# Nanobody mutations against a clostridial LysR-type protein

The target was an HTH lysR-type domain-containing protein from Clostridia, possibly a single domain of it. The site lay on helices whose aromatic and small nonpolar residues were flanked by charged ones.

Target sequence: MYNLKYKIWLDNDGKVFGQGPYELLVRVKEKGSLSEAAKSMDMSYNKAFNLIKNIEGRLGFSLIKSKTGGVGGGFSLLTDDAENLLQTYAKFYKECEEALNNIFNKYFT

Starting nanobody (VHH): DVQLQESGGGLVQAGGSLRLSCAASGSISRFYDTGWWRQAPGKEREFVARILLGHIIRLADSVKGRFTISIDSAENTLALQMNRLKPEDTAVYYCFAEFDDVYWGQGTQVTVSS

Predicted starting complex, target first:
């Protein structure tokens, strides 16, 4: 019996959004901090920051809004656009999964 | 309209285990976000565990290492295995699932005696 494997991402002259950025933003929402989200994924803050900024540049809108509270105090929130992107990507992913499984079963089971 | 039904709650001594199950009226695997929240008496409902996109597992810090969440495709259920239970785990546990709307179960009581 075969198992179906695949990867799906959004592209516009380079990768715009996929599972990696999705999981990073989920963790930002959970932790309220890009730094803590990055740490939880064994990723440096600079790497996470550059990833987000590159994606924002390709999307044309912001994903994270920071609230600075002065010395030692700040937190990160997802923008409404980021929340919408997460939900839209998740629905898209599940619909693709269903379609791919249906086609796979048609030919290999 | 999607209906969710929890089962497996009950009374258990501290250190014991319980397995909660959540059955859906449709395929549980259609949802992009499925999981468990809980509410202790006098407290706000709090996150316990979730599976995103069918494979991204997120657990609350308070349950990491003790709880395991999974989807059982054969039984069409979302399961929460709870090990090394503590009195502070006492709560009503709610299953949730999301695609277009968020759906909640009616809850199942878990009571952990010291």
């Amino acid at each position: 019996m075969y198992n179906l494997k695949y990867k799906i991402w959004l592209d516009n002259d380079g990768k715009v959004f996929g599972q990696g950025p999705y999981e990073l933003l989920v963790r930002v929402k959970e932790k309220g901090s890009l730094s803590e989200a990055a740490k939880s994924m064994d990723m440096s803050y600079n790497k996470a920051f550059n990833l987000i900024k590159n994606i924002e540049g390709r999307l044309g809108f912001s994903l994270i809004k920071s609230k600075t509270g002065g010395v030692g105090g700040g937190f990160s929130l997802l923008t409404d656009d980021a929340e919408n992107l997460l939900q839209t990507y998740a629905k898209f992913y599940k619909e693709c999964e269903e379609a791919l499984n249906n086609i796979f079963n048609k030919y290999f089971t | 309209d999607v209906q969710l039904q929890e089962s497996g709650g009950g009374l258990v001594q501290a250190g014991g285990s319980l397995r909660l199950s959540c059955a859906a009226s449709g395929s549980i695997s259609r949802f992009y976000d499925t999981g468990w929240w809980r509410q202790a008496p006098g407290k706000e409902r709090e996150f316990v565990a979730r599976i995103l996109l069918g494979h991204i597992i997120r657990l609350a810090d308070s349950v990491k290492g003790r709880f395991t969440i999974s989807i059982d495709s054969a039984e069409n259920t979302l399961a929460l295995q709870m090990n090394r239970l503590k009195p502070e785990d006492t709560a009503v546990y709610y299953c949730f699932a999301e695609f277009d709307d968020v759906y909640w179960g009616q809850g199942t009581q878990v009571t952990v005696s010291s």

All structures and binding effects described here were computed, not measured. Residues are numbered sequentially along each chain, without an antibody numbering scheme.

Each candidate was made from, and compared with, the reference: the best design up to that point, initially the starting nanobody.

## 1. Ile56Met and Glu98Ala

Combining Ile56Met in CDR2 with Glu98Ala in CDR3 decreased predicted affinity. Ile56 had rested against target Tyr22 and Glu23, whereas methionine only grazed target Gln19 and Glu23. Alanine gave up the hydrogen bond from binder Glu98 to target Gln87. Either loss could have contributed.

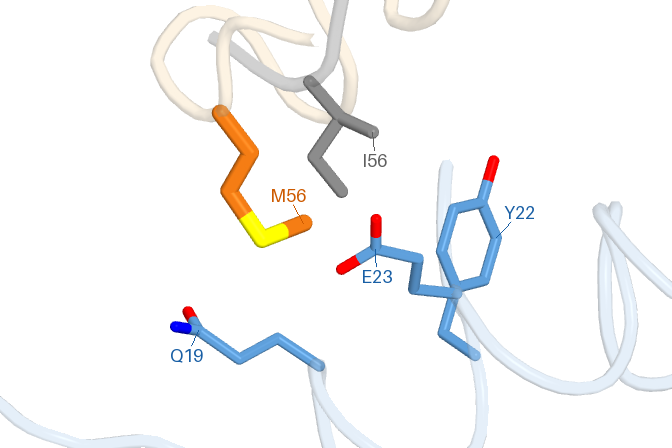
Ile56Met beside target Gln19, Tyr22 and Glu23, with the old side chain gray, the new one orange and target residues blue. These views use one predicted model apiece and draw its polar contacts as dashes; a bond that most other predictions lack is treated as absent in the text.

## 2. Phe31Trp and Arg58Asp

With Phe31Trp in CDR1 and Arg58Asp in CDR2, predicted affinity decreased sharply, and no reliable binding pose emerged. Phe31 had only brushed target Lys94. Arg58 had formed a salt bridge with target Glu30, despite lying near the target's positive Arg27 and Lys31. Aspartate may have repelled Glu30, although its effect could not be separated from tryptophan's.

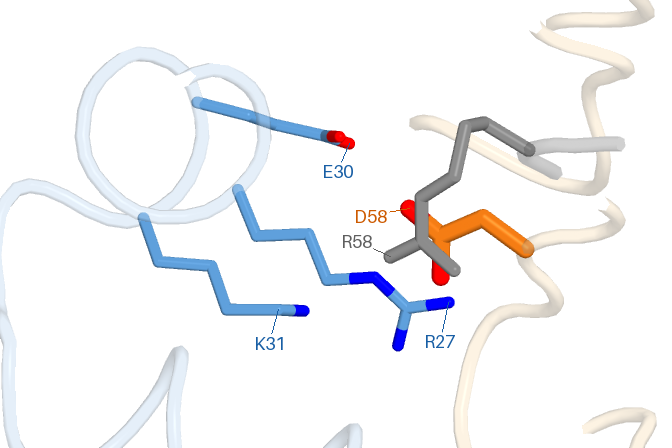
Arg58Asp with target Arg27, Glu30 and Lys31.

## 3. Gly54Asn and Ile56Val

The CDR2 pair Gly54Asn and Ile56Val greatly decreased predicted affinity and left the binder's placement uncertain. Gly54 had made little contact, but glycine permits backbone shapes that the loop may have needed. Valine also shortened the side chain that had met target Tyr22 and Glu23.

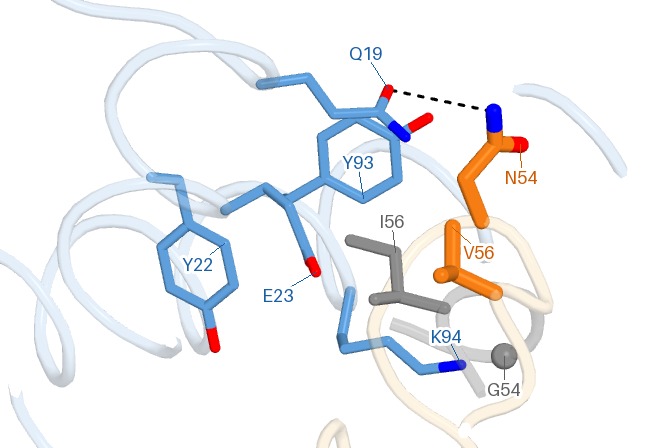
Gly54Asn and Ile56Val near target Gln19, Tyr22, Glu23, Tyr93 and Lys94.

## 4. Leu53Trp

Leu53Trp in CDR2 caused a large decrease in predicted affinity. Leucine had nestled among target Tyr22, Ala90 and Tyr93, while the mutant could not be placed confidently. The indole ring was probably too bulky for this hydrophobic patch.

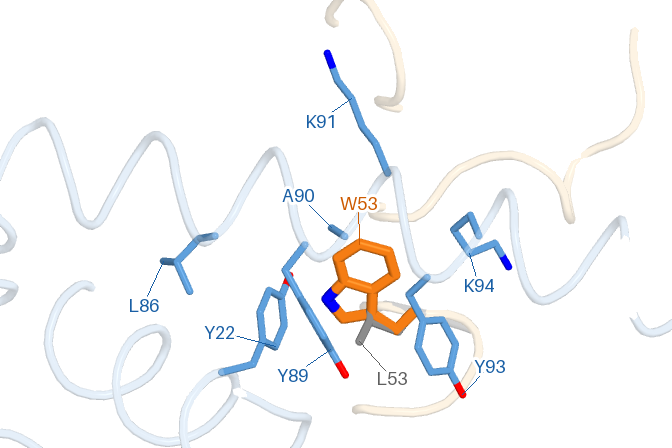
Leu53Trp laid onto the reference pose, among target Tyr22, Tyr89, Ala90 and Tyr93.

## 5. Tyr32Ser and Phe99Trp

When Tyr32Ser in CDR1 accompanied Phe99Trp in CDR3, predicted affinity decreased steeply, with no dependable model of the complex. Tyr32 had hydrogen-bonded to target Gln87 and lain against target Ala90, Lys91 and Lys94, a surface serine is probably too short to cover. Tryptophan may also have crowded the place where Phe99 met target Lys91 and Glu95.

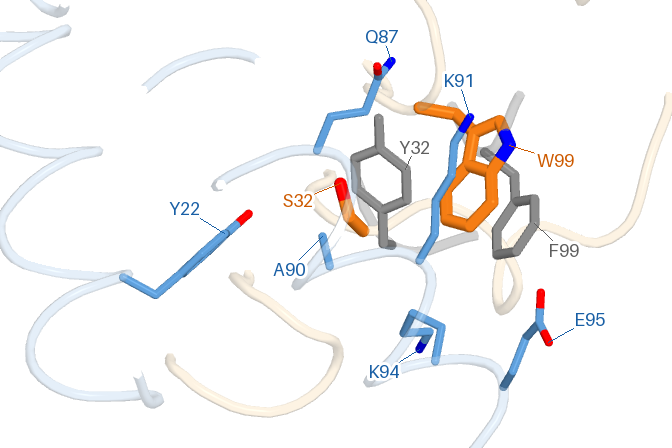
Tyr32Ser and Phe99Trp with target Gln87, Ala90, Lys91, Lys94 and Glu95.

## 6. Leu53Ile

Leu53Ile in CDR2 increased predicted affinity, and this candidate became the reference. Isoleucine kept the contacts with target Tyr22, Ala90 and Tyr93 and added Tyr89 and Lys94. Binder Gly54 also gained a backbone hydrogen bond to target Gln19. Isoleucine matches leucine in size but branches closer to the backbone, which suggested a better fit of shape.

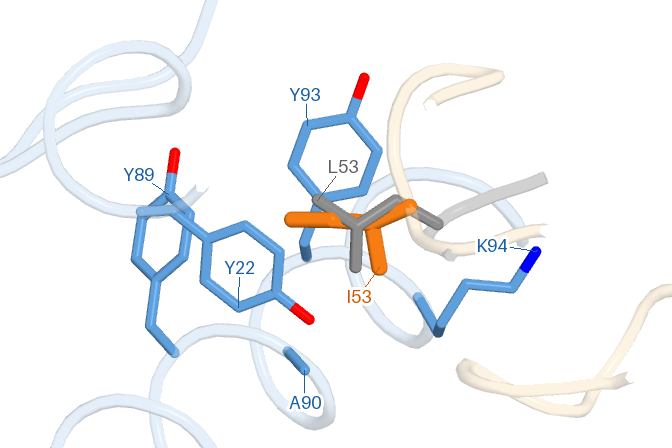
Leu53Ile among target Tyr22, Tyr89, Ala90, Tyr93 and Lys94.

## 7. Ile56Phe

Ile56Phe in CDR2 decreased predicted affinity substantially. In the reference, Ile56 had sat against target Gln19, Tyr22 and Glu23. The larger, rigid ring may have been hard to accommodate in this sequence background, but the pose was too uncertain to tell.

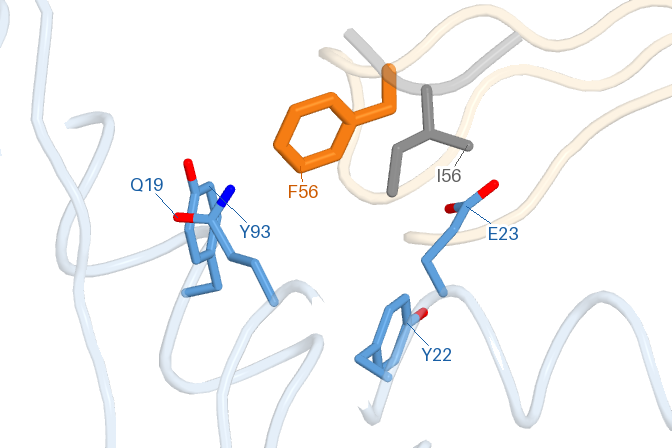
Ile56Phe near target Gln19, Tyr22, Glu23 and Tyr93.

## 8. Phe31Gln

After Phe31Gln in CDR1, predicted affinity decreased sharply and the binder had no well-defined placement. The faint contact between Phe31 and target Lys94 did not explain so large an effect. The ring may instead have supported the binder's own loop.

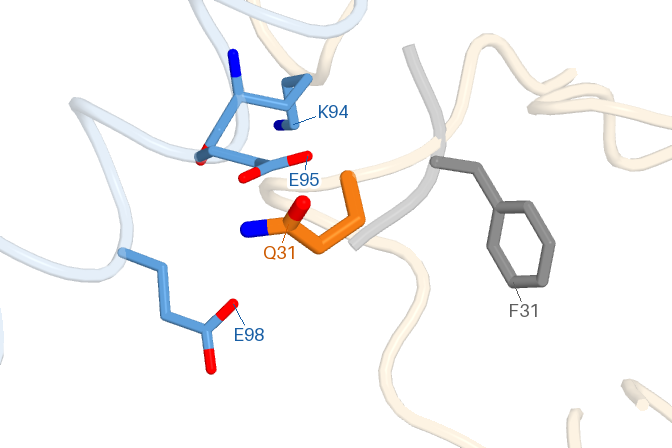
Phe31Gln laid onto the reference pose, near target Lys94, Glu95 and Glu98.

## 9. Ile53Leu and Ile56Thr

The reversion Ile53Leu, paired with Ile56Thr in CDR2, brought a large decrease in predicted affinity and no trustworthy pose. Leucine had been workable in the starting design, though it reached less of the target. Smaller, polar threonine may have compounded this by covering target Gln19, Tyr22 and Glu23 less well.

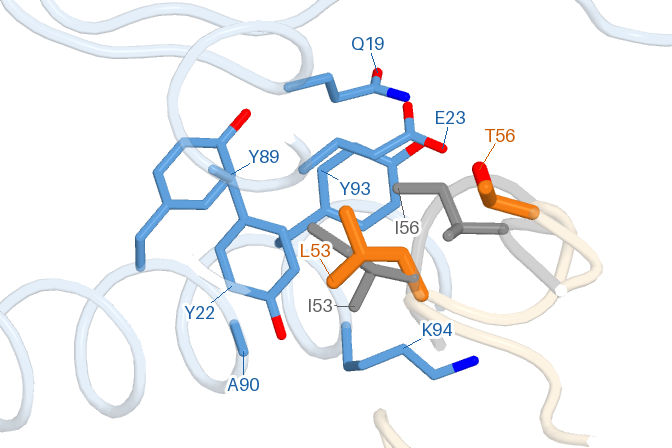
Ile53Leu and Ile56Thr with target Gln19, Tyr22, Glu23, Ala90 and Tyr93.

## 10. Ile56Phe and Glu98Gln

Together, Ile56Phe in CDR2 and Glu98Gln in CDR3 increased predicted affinity, and both were carried forward. Position 56 kept its contact with target Glu23 but exchanged Gln19 and Tyr22 for Val26 and Arg27, whose aliphatic portions can suit a ring. The backbone hydrogen bond to target Gln19 passed from binder Gly54 to Ile53. Binder Arg50 lost a salt bridge with target Glu30, and binder Leu52 lost its packing against target Tyr22.

Only Glu98Gln distinguished this candidate from candidate 7, so it made the difference when Phe56 was present. Its contacts did not show why: both glutamate and glutamine merely skimmed target Gln87.

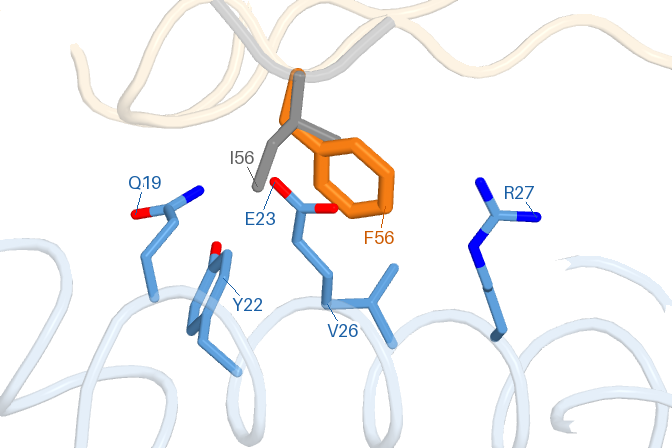
Ile56Phe with target Gln19, Tyr22, Glu23, Val26 and Arg27.

## 11. Phe31Leu

Phe31Leu in CDR1 greatly decreased predicted affinity, and the complex could not be modelled reliably. Again, Phe31 had hardly touched target Lys94. Since neither leucine nor glutamine could replace it, its shape may have mattered beyond simple hydrophobicity.

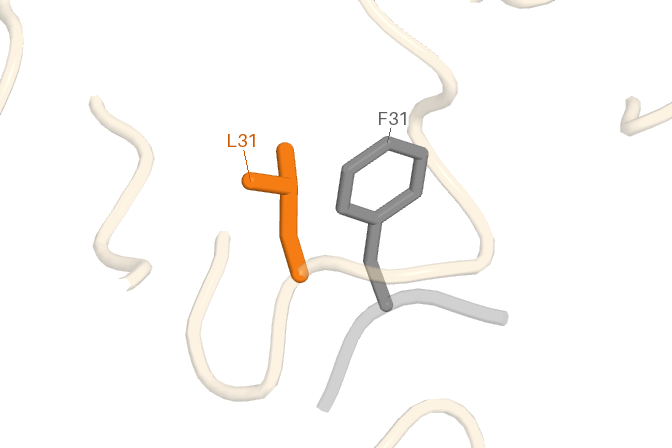
Phe31Leu, with no target residue close enough to be drawn.

## 12. Arg30His

With Arg30His in CDR1, predicted affinity decreased steeply. Arginine had brushed target Lys94, and histidine made only glancing contact with target Lys94 and Glu98. Meanwhile, binder Ile53 lost its hydrogen bond to target Gln19 and its packing against target Tyr89 and Lys94. Binder His55 gained a hydrogen bond and packing with target Tyr93, and binder Phe56 reached target Gln19, but these apparently did not compensate.

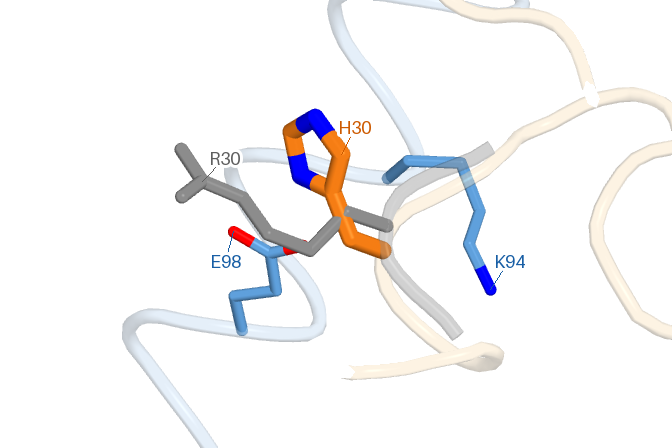
Arg30His near target Lys94 and Glu98.

## 13. Tyr32Gln and Phe99Gln

Introducing Tyr32Gln in CDR1 and Phe99Gln in CDR3 led to a large decrease in predicted affinity, without a credible pose. Both rings had pressed against target Lys91, and Tyr32 had also engaged target Gln87, Ala90 and Lys94. Glutamine can form hydrogen bonds but probably could not replace the broad aromatic surfaces along the lysine chains.

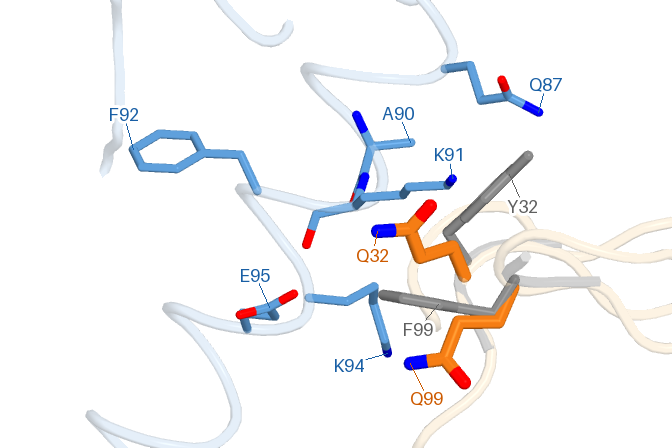
Tyr32Gln and Phe99Gln laid onto the reference pose, near target Gln87, Ala90, Lys91 and Lys94.

## 14. Phe31His and Asp100Gln

Phe31His in CDR1 plus Asp100Gln in CDR3 sharply decreased predicted affinity and left the binding arrangement unresolved. Glutamine removed the charge that had paired Asp100 with target Lys91, while histidine altered the already sensitive position 31. Either could have been responsible.

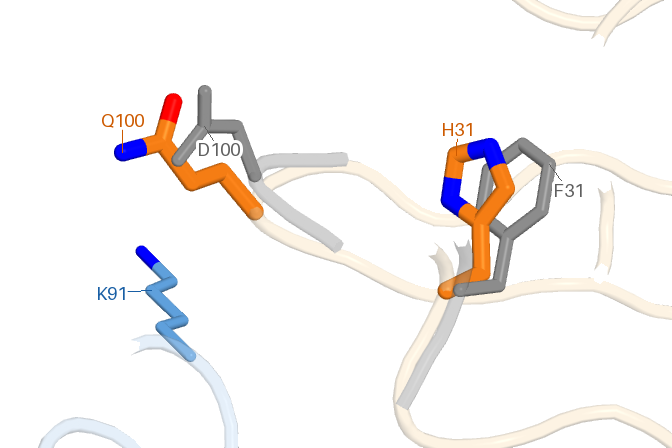
Phe31His and Asp100Gln laid onto the reference pose, with target Lys91.

## 15. Arg30His and His55Asn

When Arg30His in CDR1 was combined with His55Asn in CDR2, predicted affinity increased, giving a new reference. Where arginine had only grazed target Lys94, His30 formed a hydrogen bond to target Glu98. Neither the reference's His55 nor the new Asn55 contacted the target consistently.

Comparison with candidate 12 nevertheless showed that His55Asn mattered alongside His30. It may have removed the competing arrangement in which His55 engaged target Tyr93 and binder Ile53 lost contacts.

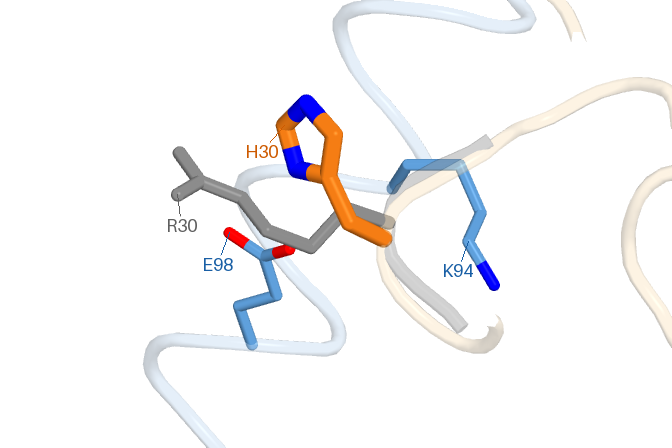
Arg30His beside target Lys94 and Glu98.

## 16. Ile53Ala

Ile53Ala in CDR2 decreased predicted affinity by a wide margin. Alanine still touched target Ala90, Tyr93 and Lys94, but lost Tyr22, Tyr89 and the backbone hydrogen bond to Gln19. A methyl group was probably too small to fill the patch.

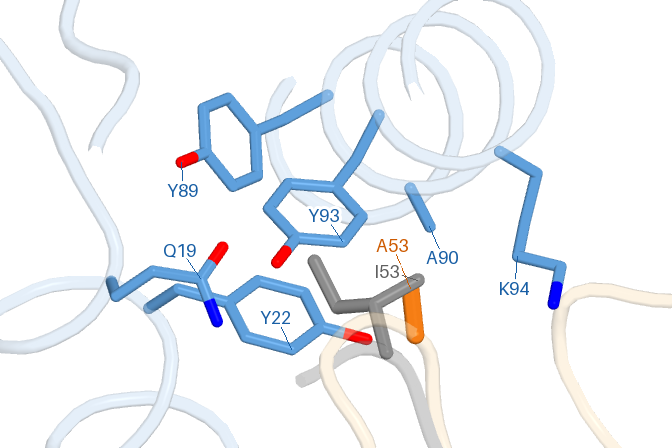
Ile53Ala among target Gln19, Tyr22, Tyr89, Ala90, Tyr93 and Lys94.

## Final design and target preferences

Candidate 15 was the best overall, with a large increase in predicted affinity over the start and a confidently modelled interface. It carried Arg30His, Leu53Ile, His55Asn, Ile56Phe and Glu98Gln.

Final sequence: DVQLQESGGGLVQAGGSLRLSCAASGSISHFYDTGWWRQAPGKEREFVARILIGNFIRLADSVKGRFTISIDSAENTLALQMNRLKPEDTAVYYCFAQFDDVYWGQGTQVTVSS

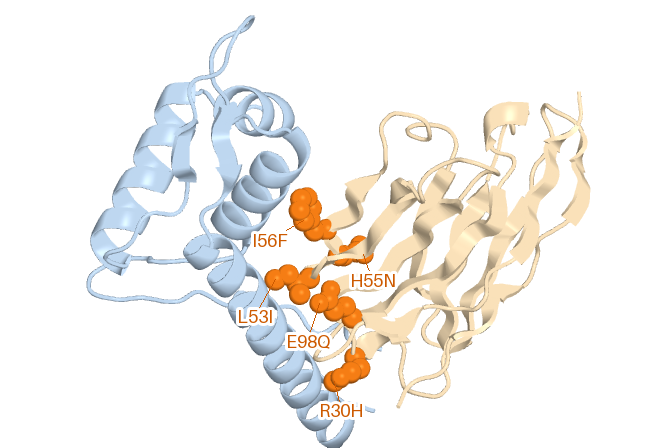
The final complex, with the target pale blue, the binder pale orange and side chains that differ from the start as orange spheres.

The predictions favored a medium-sized, branched hydrophobic residue at binder position 53, against target Tyr22, Tyr89, Ala90 and Tyr93, with isoleucine the best of those tried. They favored Phe56 against target Val26 and Arg27 only alongside binder Gln98, and His30 bonding to target Glu98 only alongside binder Asn55.

The modelled interface also retained the binder's aromatic Tyr32 and Phe99 around target Lys91, with salt bridges from binder Arg58 to target Glu30 and binder Asp100 to target Lys91. These four residues were changed only in double mutants, so their individual importance remained uncertain.

The predictions argued against very small or bulky residues at position 53, replacing Phe31 despite its slight contact, and adopting Phe56 or His30 without its partner mutation.